User: A lysine on one helix of this Flavobacteriales nucleotidyltransferase is touched by both the heavy and light chains of a designed antibody Fv. How do mutations around that site fare?

Target: MELDIRYKQRFANYTKALEQLKKALYYFEENAKNEKNDFLEIIGISVIKSFEFSFELAWNLMKDYATYQGITNVAGSRDAIREAFAMGLINEKNQMIWREMIISRNQSSHTYNQSTATDILKKIKEDYLFAFQDFEEKMKPLSQ

Starting design: VH: QVQLVQSGAEVKKPGSSVKVSCKASGYNFLGYQIHWVRQAPGQGLEWMGWILLALGATQYNEKFKGRVTITADKSTSTAYMELSSLRSEDTAVYYCARGWSGFDYWGQGTTVTVSS VL: DIQMTQSPSSLSASVGDRVTITCKASQNIRRYLAWYQQKPGKAPKSLISSASTLQSGVPSRFSGSGSGTDFTLTISSLQPEDFATYFCQQSYSTPYTFGQGTKVEIK

Structure prediction before any mutation:
């Protein structure tokens, strides 16, 4: 009972985190069109932080669902993503992207590196948001 | 209209430095990387580095190893590329370009000639 | 460094011809591939970004395809203004690198 509720509660939070990530990215892109807007630095940081939060929720959702399925010894994000892939929750087209996100998440939090943050921002727009959305769609029918 | 306007041609002696400017208009200068790309006569294109002011970041092609410095002035929306310890093989047209996944707008180019 | 290899180095074609230029990356760059057109004495012009996204103002006769390591630029019906040199470029990881170029000449 409580285990069933845990991953469903995690999914609800994950969906909210994705909406915040989408909103932050939208504001970054729209404000990049405005010639005289000083908020871009703050918005850029917000996109990175929303990515970090969404990634943490995603792999913890994978872990909570794996626990619901009787899988134990999921220690961290690498284990959770591996199990989610084995369970068919991650499309094969996104496997490389999820592995890359592990690296990007570690770089964004462990070592200040502005050029790494810029690479992450580009890849959030081009790849990571879509990978999060594909995972959301896989989890949606399981979380009803 | 997005526009990148570069400074004029330069003739330099070996061992000196050159600083090329790139004034951006028509968009938020903070929100896109500005890249520097050079093209030697009759040759292909060579990426030198980029700057992004929104995150206060730069990155350089290691080939140039401390000879290239990319800066920008937010108040004038102008990026700069400085190449030091010039050699004859640095003779090229130097372009600034804006973009993330592809370089959608380019400056007109700045010819730098290095000769004794 | 990621090497970008174009084929052919040059080609001759007539107005109306279908032209295909290929670009091979030395490692997987997913869709981080752009195509540029350059005429003598001019800056490069962006044609395609993200392997297949046609840039604003670029005629629909230009198209891009591919992902991973193998990419193609196609001009479906060559026009007089299309005689130029074409470059591919990867933006997956630094240093960003260009192909050596393909010169398209009038036959």
């Amino acid at each position: 009972m409580e285990l069933d509720i845990r991953y469903k509660q995690r999914f609800a939070n994950y969906t909210k985190a994705l909406e915040q990530l989408k909103k932050a990215l939208y504001y970054f892109e729209e404000n990049a069109k405005n010639e005289k807007n000083d908020f871009l630095e703050i918005i850029g940081i917000s996109v990175i932080k929303s990515f970090e939060f969404s990634f943490e929720l995603a792999w913890n959702l994978m872990k909570d669902y794996a626990t619901y399925q009787g899988i134990t010894n999921v220690a961290g994000s690498r284990d959770a993503i591996r199990e989610a892939f084995a369970m068919g929750l991650i499309n094969e087209k996104n496997q490389m992207i999820w592995r890359e996100m592990i690296i990007s998440r570690n770089q964004s939090s462990h070592t200040y590196n502005q050029s790494t943050a810029t690479d992450i921002l580009k890849k959030i727009k081009e790849d990571y948001l879509f990978a999060f959305q594909d995972f959301e769609e896989k989890m949606k029918p399981l979380s009803q | 209209q997005v526009q990148l306007v570069q400074s004029g041609a330069e003739v330099k002696k070996p061992g000196s430095s050159v600083k090329v400017s790139c004034k951006a208009s028509g968009y938020n200068f903070l929100g896109y990387q500005i890249h520097w790309v050079r093209q030697a006569p009759g040759q292909g294109l060579e990426w030198m580095g980029w700057i992004l002011l929104a995150l206060g970041a730069t990155q350089y092609n290691e080939k140039f190893k401390g000879r290239v410095t990319i800066t920008a002035d937010k108040s004038t929306s102008t990026a700069y590329m400085e190449l030091s310890s010039l050699r004859s093989e640095d003779t090229a047209v130097y372009y600034c370009a804006r973009g993330w996944s592809g370089f959608d707008y380019w400056g007109q180019g700045t010819t730098v000639t290095v000769s004794s | 460094d990621i090497q970008m290899t174009q084929s052919p180095s040059s080609l001759s074609a007539s107005v109306g011809d279908r032209v295909t230029i290929t670009c091979k990356a030395s490692q997987n760059i997913r869709r981080y591939l752009a195509w540029y057109q350059q005429k003598p004495g001019k800056a490069p012009k962006s044609l395609i970004s993200s392997a297949s996204t046609l840039q604003s103002g670029v005629p629909s006769r230009f198209s891009g395809s591919g992902s991973g390591t193998d990419f193609t630029l196609t001009i479906s019906s060559l026009q007089p203004e299309d005689f130029a040199t074409y470059f591919c470029q990867q933006s997956y990881s630094t240093p960003y690198t260009f192909g050596q170029g393909t010169k398209v000449e009038i036959k």

Model: That lysine is target Lys122. All structures and outcomes here come from comparing computed predictions, not from measurement. Binder residues are marked heavy or light and numbered sequentially along each chain.

User: What does heavy N28Y + L30R do?

Model: In CDR-H1, heavy Asn28 hydrogen-bonds to the target backbone at Asn31, Ala32, Asn34 and Asn37, while heavy Leu30 rests on target Leu40. The design ranks far lower, with no reliable binding pose. Tyrosine probably cannot reproduce the amide's bonds, though arginine may share the blame.

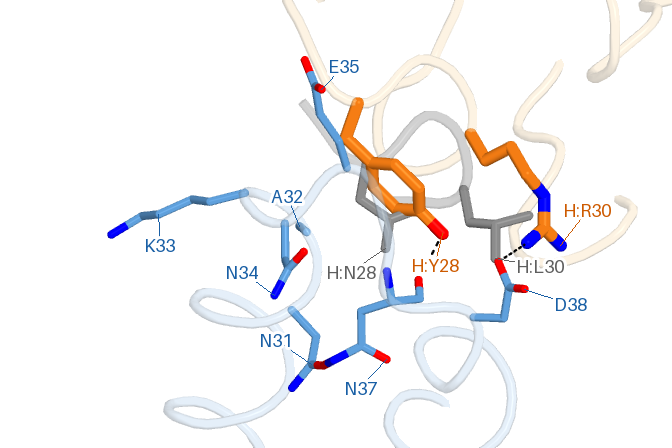
Heavy N28Y + L30R near target Asn31, Ala32, Asn34 and Asn37, with old side chains gray, new ones orange and target residues blue. Each close-up shows one of several predicted models, with close polar atoms joined by dashes; the description keeps to bonds found in a majority of the models.

User: And heavy S101K?

Model: Heavy Ser101, in CDR-H3, hydrogen-bonds to target Glu126. Predicted affinity decreases sharply, and the pose becomes uncertain. Lysine might seem to suit a glutamate, but it is probably too long here and brings positive charge near target Lys122.

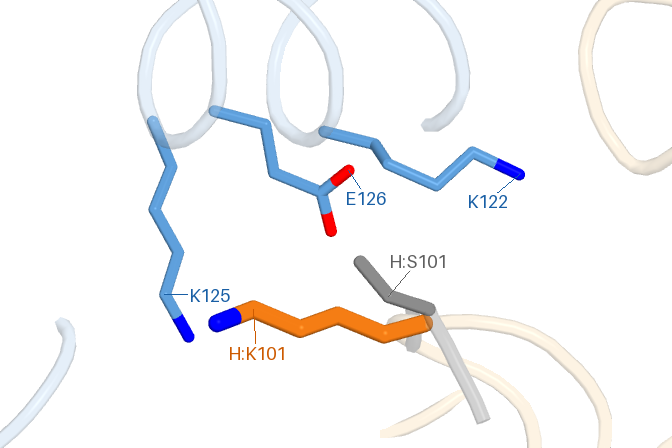
Heavy S101K beside target Lys122, Lys125 and Glu126.

User: What about heavy G31Y + light N28M?

Model: Heavy Gly31 grazes target Phe28, Ala32 and Leu40, and light Asn28 lies against target Met96. The pair is predicted to be very damaging. No dependable complex emerges, so crowding by the new ring is only a guess.

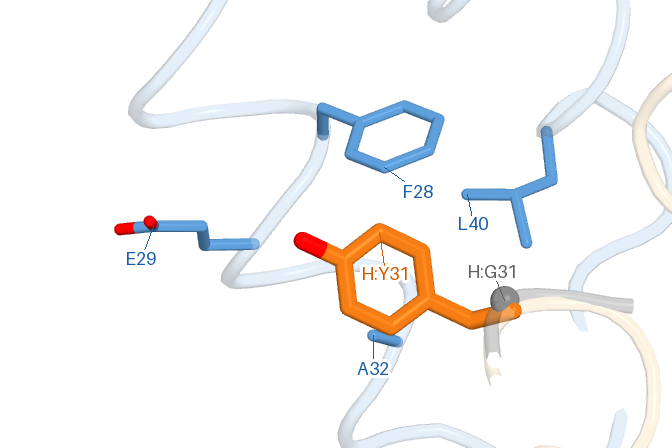
Heavy G31Y near target Phe28, Ala32 and Leu40.

User: How does heavy G26H + light S50H fare?

Model: Heavy Gly26 bonds through its backbone to target Glu35, and light Ser50 hydrogen-bonds to target Glu126. The mutations are predicted to be tolerated, ranking about level, so the parent stays. Both bonds survive, which may explain the tie. Light His50 also leans on that Glu126, while heavy Gln59 loses target Ser115.

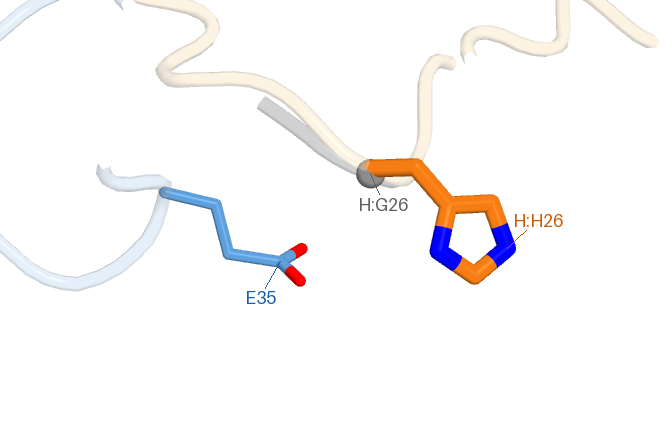
Heavy G26H beside target Glu35.

User: Heavy A54Y + T58V?

Model: In CDR-H2, heavy Ala54 touches target Phe28, and heavy Thr58 skims target Ser115. This design is predicted to bind far worse and cannot be placed with confidence. Tyrosine may overfill the space, but its effect is not isolated.

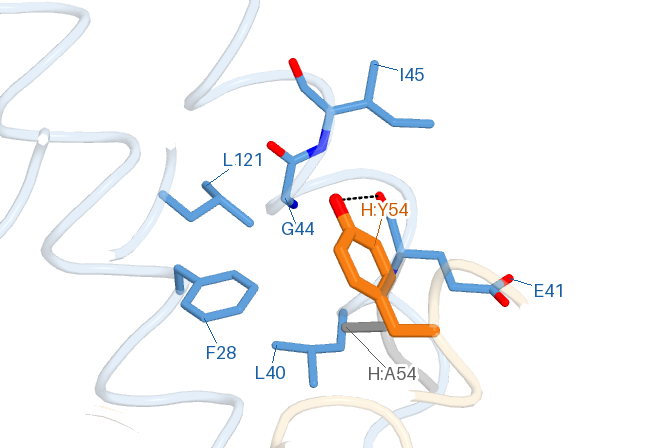
Heavy A54Y among target Phe28, Leu40, Glu41 and Leu121.

User: And heavy A54V + light Y96N?

Model: Heavy Ala54 sits against target Phe28, and light Tyr96 hydrogen-bonds to target Lys122. The design ranks higher and becomes the parent. Heavy Val54 reaches target Leu40 and Glu41 as well as Phe28, whereas light Asn96 makes no lasting contact and some neighbouring heavy-chain contacts lapse. A modestly larger hydrophobic group plausibly fits this patch, although either mutation could be responsible.

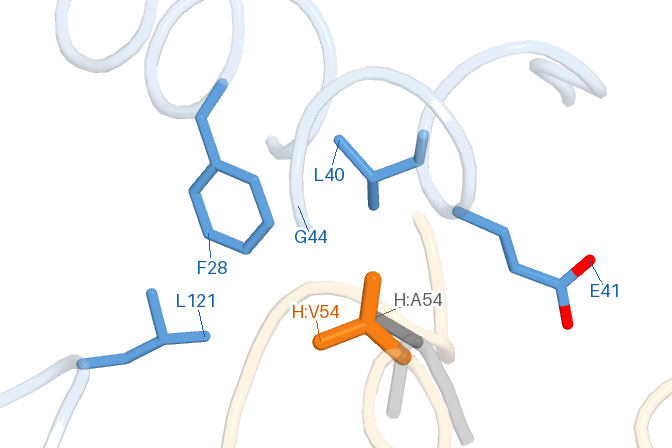
Heavy A54V among target Phe28, Leu40 and Glu41.

User: What happens with heavy A57S + light Y92W?

Model: In this parent, heavy Ala57 has no stable contact, and the backbone of light Tyr92 bonds to target Lys123. Predicted affinity increases, and both mutations carry forward. Light Trp92 keeps that bond and spreads over target Met96, Ile97, Glu100 and Lys123, while heavy Ser57 meets target Thr118. The broader ring probably buries more nonpolar surface, but serine may contribute too.

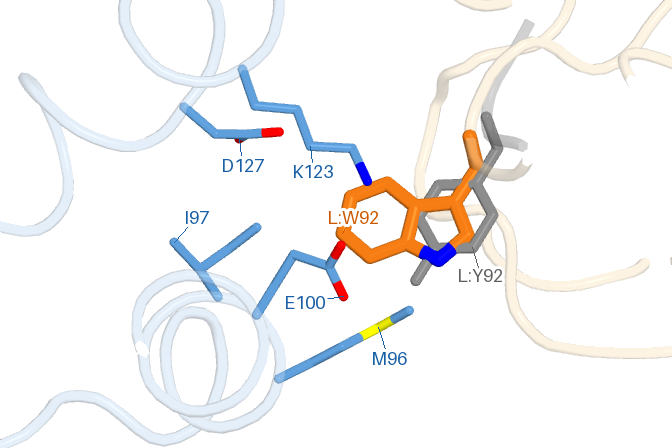
Light Y92W beside target Met96, Ile97, Glu100 and Lys123.

User: Heavy Q33P + W100L?

Model: Heavy Gln33 hydrogen-bonds to target Asp119, and heavy Trp100 covers target Leu121, Lys122 and Lys125. The design ranks lower. Proline trades the bond for contact with target Thr118, and leucine retains only target Lys122. Those losses seem to outweigh the packing gained in CDR-H2.

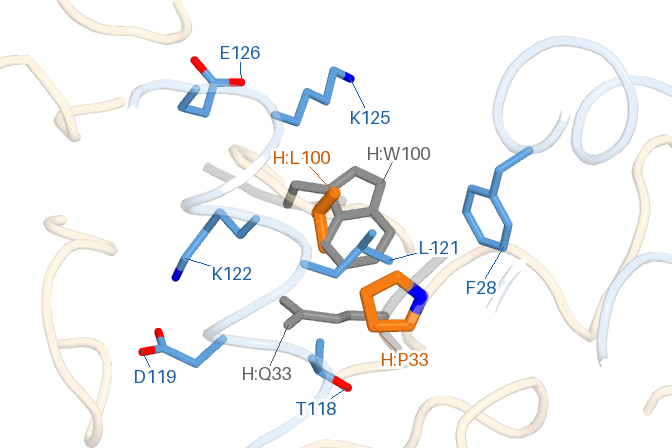
Heavy Q33P + W100L near target Thr118, Asp119, Leu121 and Lys122.

User: How about heavy L52F + S101T?

Model: Heavy Leu52 only brushes target Thr118 and Leu121, while heavy Ser101 bonds to target Glu126. Predicted affinity decreases greatly. Phenylalanine contacts target Leu121, and threonine presses against target Lys122 and Glu126 without the hydrogen bond. Its extra methyl may turn the hydroxyl out of position.

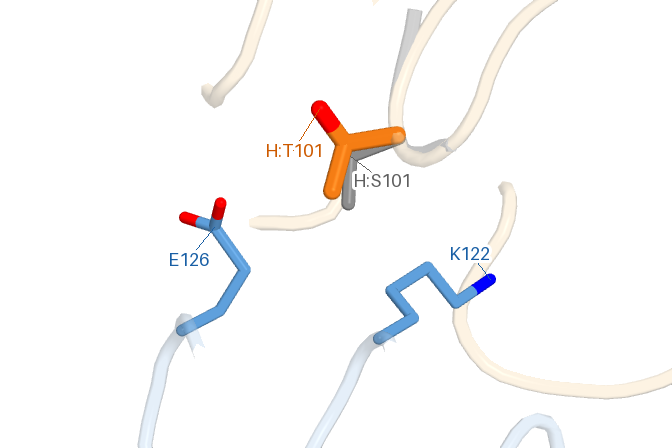
Heavy S101T beside target Lys122 and Glu126.

User: And heavy L55F + S101T?

Model: Heavy Leu55 touches target Ile48 and Leu121, and heavy Ser101 has its bond to target Glu126. This pair is predicted to bind worse. Phenylalanine adds target Gly44, Ala117 and Thr118, but threonine again drops the bond, and light Trp92 loses its own to target Lys123. Wider packing apparently does not repay those polar contacts.

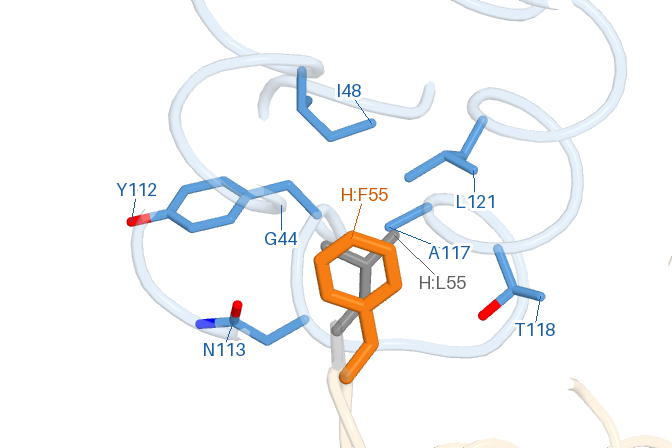
Heavy L55F among target Gly44, Ile48, Ala117 and Leu121.

User: What of heavy L55F + W100L?

Model: Both old residues touch target Leu121, with heavy Leu55 also on target Ile48 and heavy Trp100 on target Lys122 and Lys125. The design ranks far lower. Phenylalanine gains target Gly44 and Ile45, but heavy Leu100 hardly reaches the target. Losing the large indole is a likely cost.

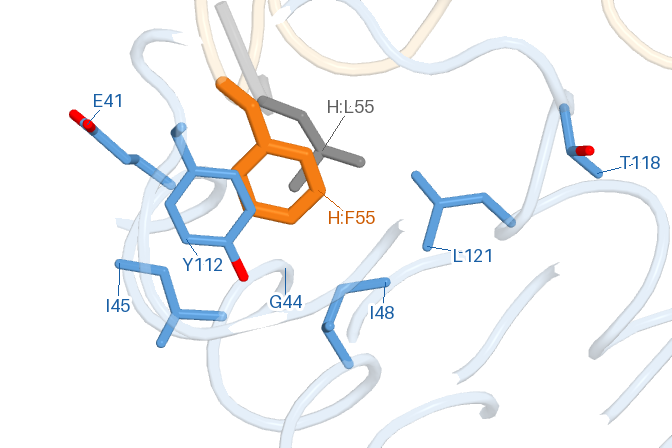
Heavy L55F near target Gly44, Ile45, Ile48 and Leu121.

User: What does heavy L52F do alone?

Model: Heavy Leu52 makes glancing contact with target Thr118 and Leu121. The mutation is predicted to be damaging. The ring settles on target Leu121, while heavy Leu55 loses that residue, heavy Val54 loses target Phe28 and heavy Trp100 loses target Lys125. It seems to displace its neighbours. The steeper fall when paired with heavy S101T suggests that threonine carries its own cost.

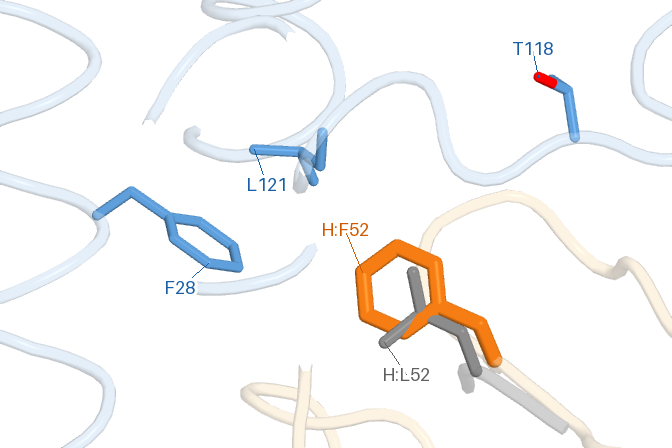
Heavy L52F beside target Phe28, Thr118 and Leu121.

User: Heavy G26R + S101K?

Model: The heavy Gly26 backbone bonds to target Glu35, and heavy Ser101 to target Glu126. The design is predicted to bind far worse, with no trustworthy pose. Heavy S101K behaves similarly alone in the starting design, so it could explain this without any harm from arginine.

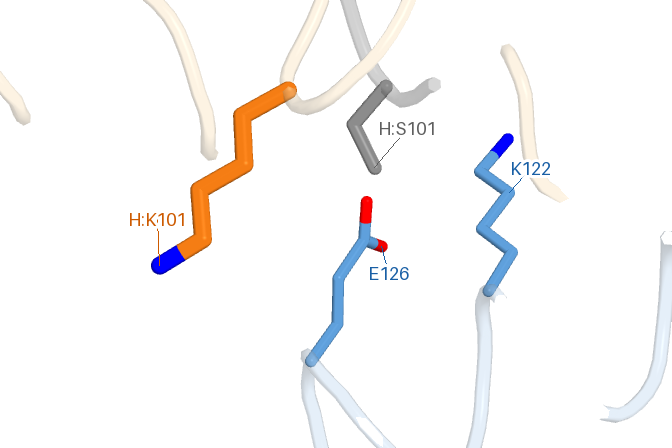
Heavy S101K near target Lys122 and Glu126.

User: What about light Y32W + S91W?

Model: Light Tyr32 lies across target Lys122, Glu126 and Asp127, hydrogen-bonding to the last, and the light Ser91 backbone bonds to target Lys122. Predicted affinity decreases steeply. The pose is unresolved, but two indoles probably crowd that lysine, and the tyrosine hydroxyl is gone.

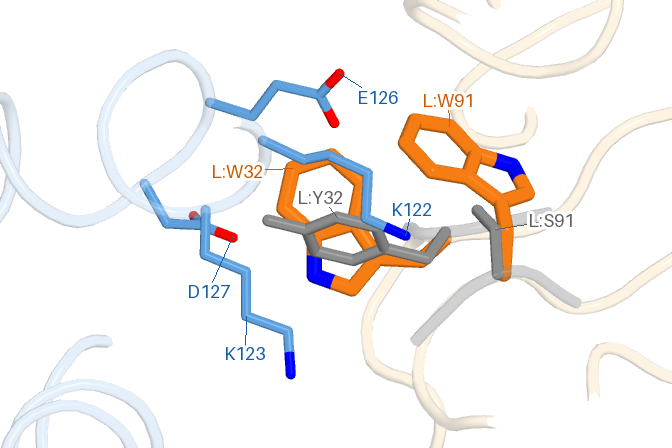
Light Y32W + S91W, laid onto the parent's pose, near target Lys122, Lys123, Glu126 and Asp127.

User: And heavy S101N + light S91N?

Model: These serines bond to target Glu126 and Lys122, respectively. The design ranks far lower. Light Asn91 preserves its backbone bond, but heavy Asn101 loses the bond to target Glu126 and scarcely makes contact. That points toward the heavy mutation without proving it.

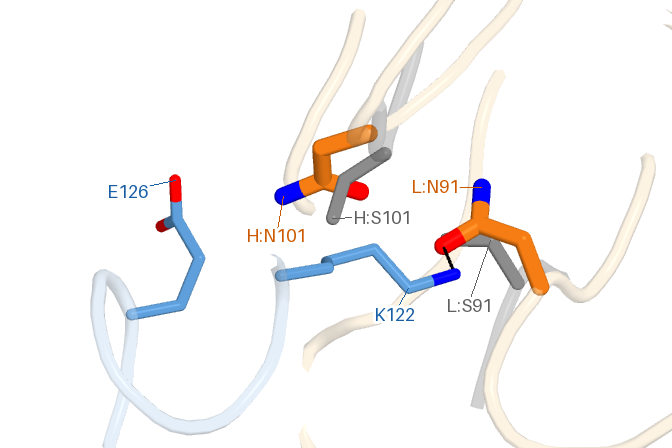
Heavy S101N + light S91N beside target Lys122 and Glu126.

User: Heavy Y32T + L55F?

Model: Heavy Tyr32 rests on target Ala32, and heavy Leu55 on target Ile48 and Leu121. The combination is predicted to be highly damaging. Threonine appears too short to hold a contact, and phenylalanine swaps target Ile48 for Gly44, Ile45 and Ala117. A salt bridge from heavy Lys74 to target Glu41 also disappears, so the cost may be spread out.

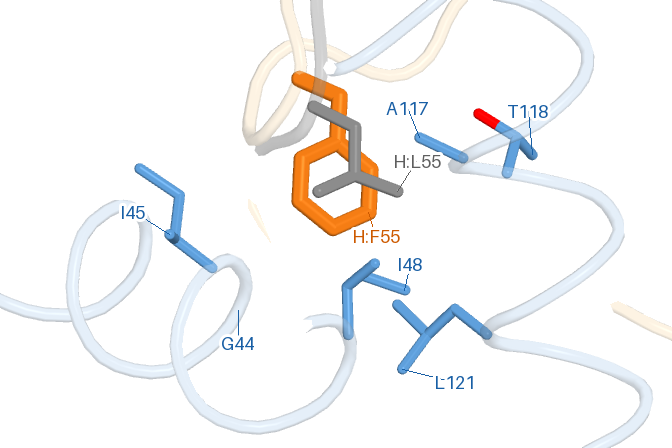
Heavy L55F among target Gly44, Ile45, Ala117 and Leu121.

User: How does heavy W50H fare?

Model: Heavy Trp50, in CDR-H2, lies against target Thr118 and Asp119. The mutation is predicted to be advantageous and is kept. Histidine touches and hydrogen-bonds to target Thr118, whose backbone now bonds to heavy Gln33, and heavy Leu52 closes in too. Heavy Val54 and Leu55 give up some contacts, but the smaller, more polar ring seems a better match for the threonine.

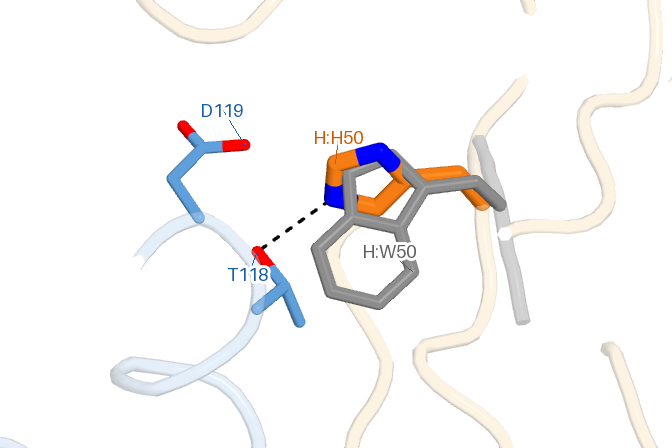
Heavy W50H beside target Thr118 and Asp119.

User: Which design is best overall?

Model: The one carrying heavy W50H + A54V + A57S and light Y92W + Y96N. It ranks far higher than the start, and its interface is predicted with confidence.

Sequence: VH: QVQLVQSGAEVKKPGSSVKVSCKASGYNFLGYQIHWVRQAPGQGLEWMGHILLVLGSTQYNEKFKGRVTITADKSTSTAYMELSSLRSEDTAVYYCARGWSGFDYWGQGTTVTVSS VL: DIQMTQSPSSLSASVGDRVTITCKASQNIRRYLAWYQQKPGKAPKSLISSASTLQSGVPSRFSGSGSGTDFTLTISSLQPEDFATYFCQQSWSTPNTFGQGTKVEIK

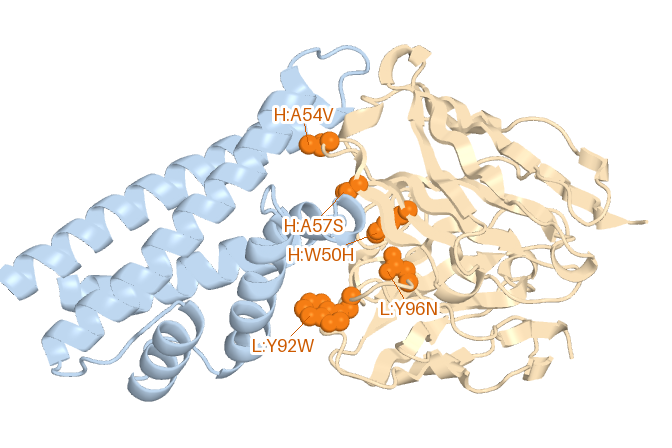
The whole final complex, with the target pale blue, the binder pale orange and side chains that differ from the start as orange spheres.

User: So what does this target want from a binder?

Model: The predictions favor closely fitted polar partners: a small serine at heavy 101 for target Glu126, light Tyr32 and Arg30 for target Asp127, and the light Ser91 backbone for target Lys122. Heavy His50 suits target Thr118, and heavy Asn28 holds the target backbone around Asn34.

For packing, they favor broad rings at heavy 100, over target Phe28, Leu121 and Lys122, and at light 92, over target Met96 and Ile97. Heavy 52, 54 and 55 do best with aliphatic side chains. Among the gains, only heavy W50H is isolated, so the case for heavy Val54 and light Trp92 rests on pairs.

They disfavor enlarging heavy Ser101 or putting phenylalanine at heavy 52. Paired mutations also argue against shrinking heavy Trp100, adding aromatics at heavy 28, 31, 54 or 55, and crowding light 32 and 91. Extra contact is a poor guide here when it displaces a neighbour or costs the bond to target Glu126.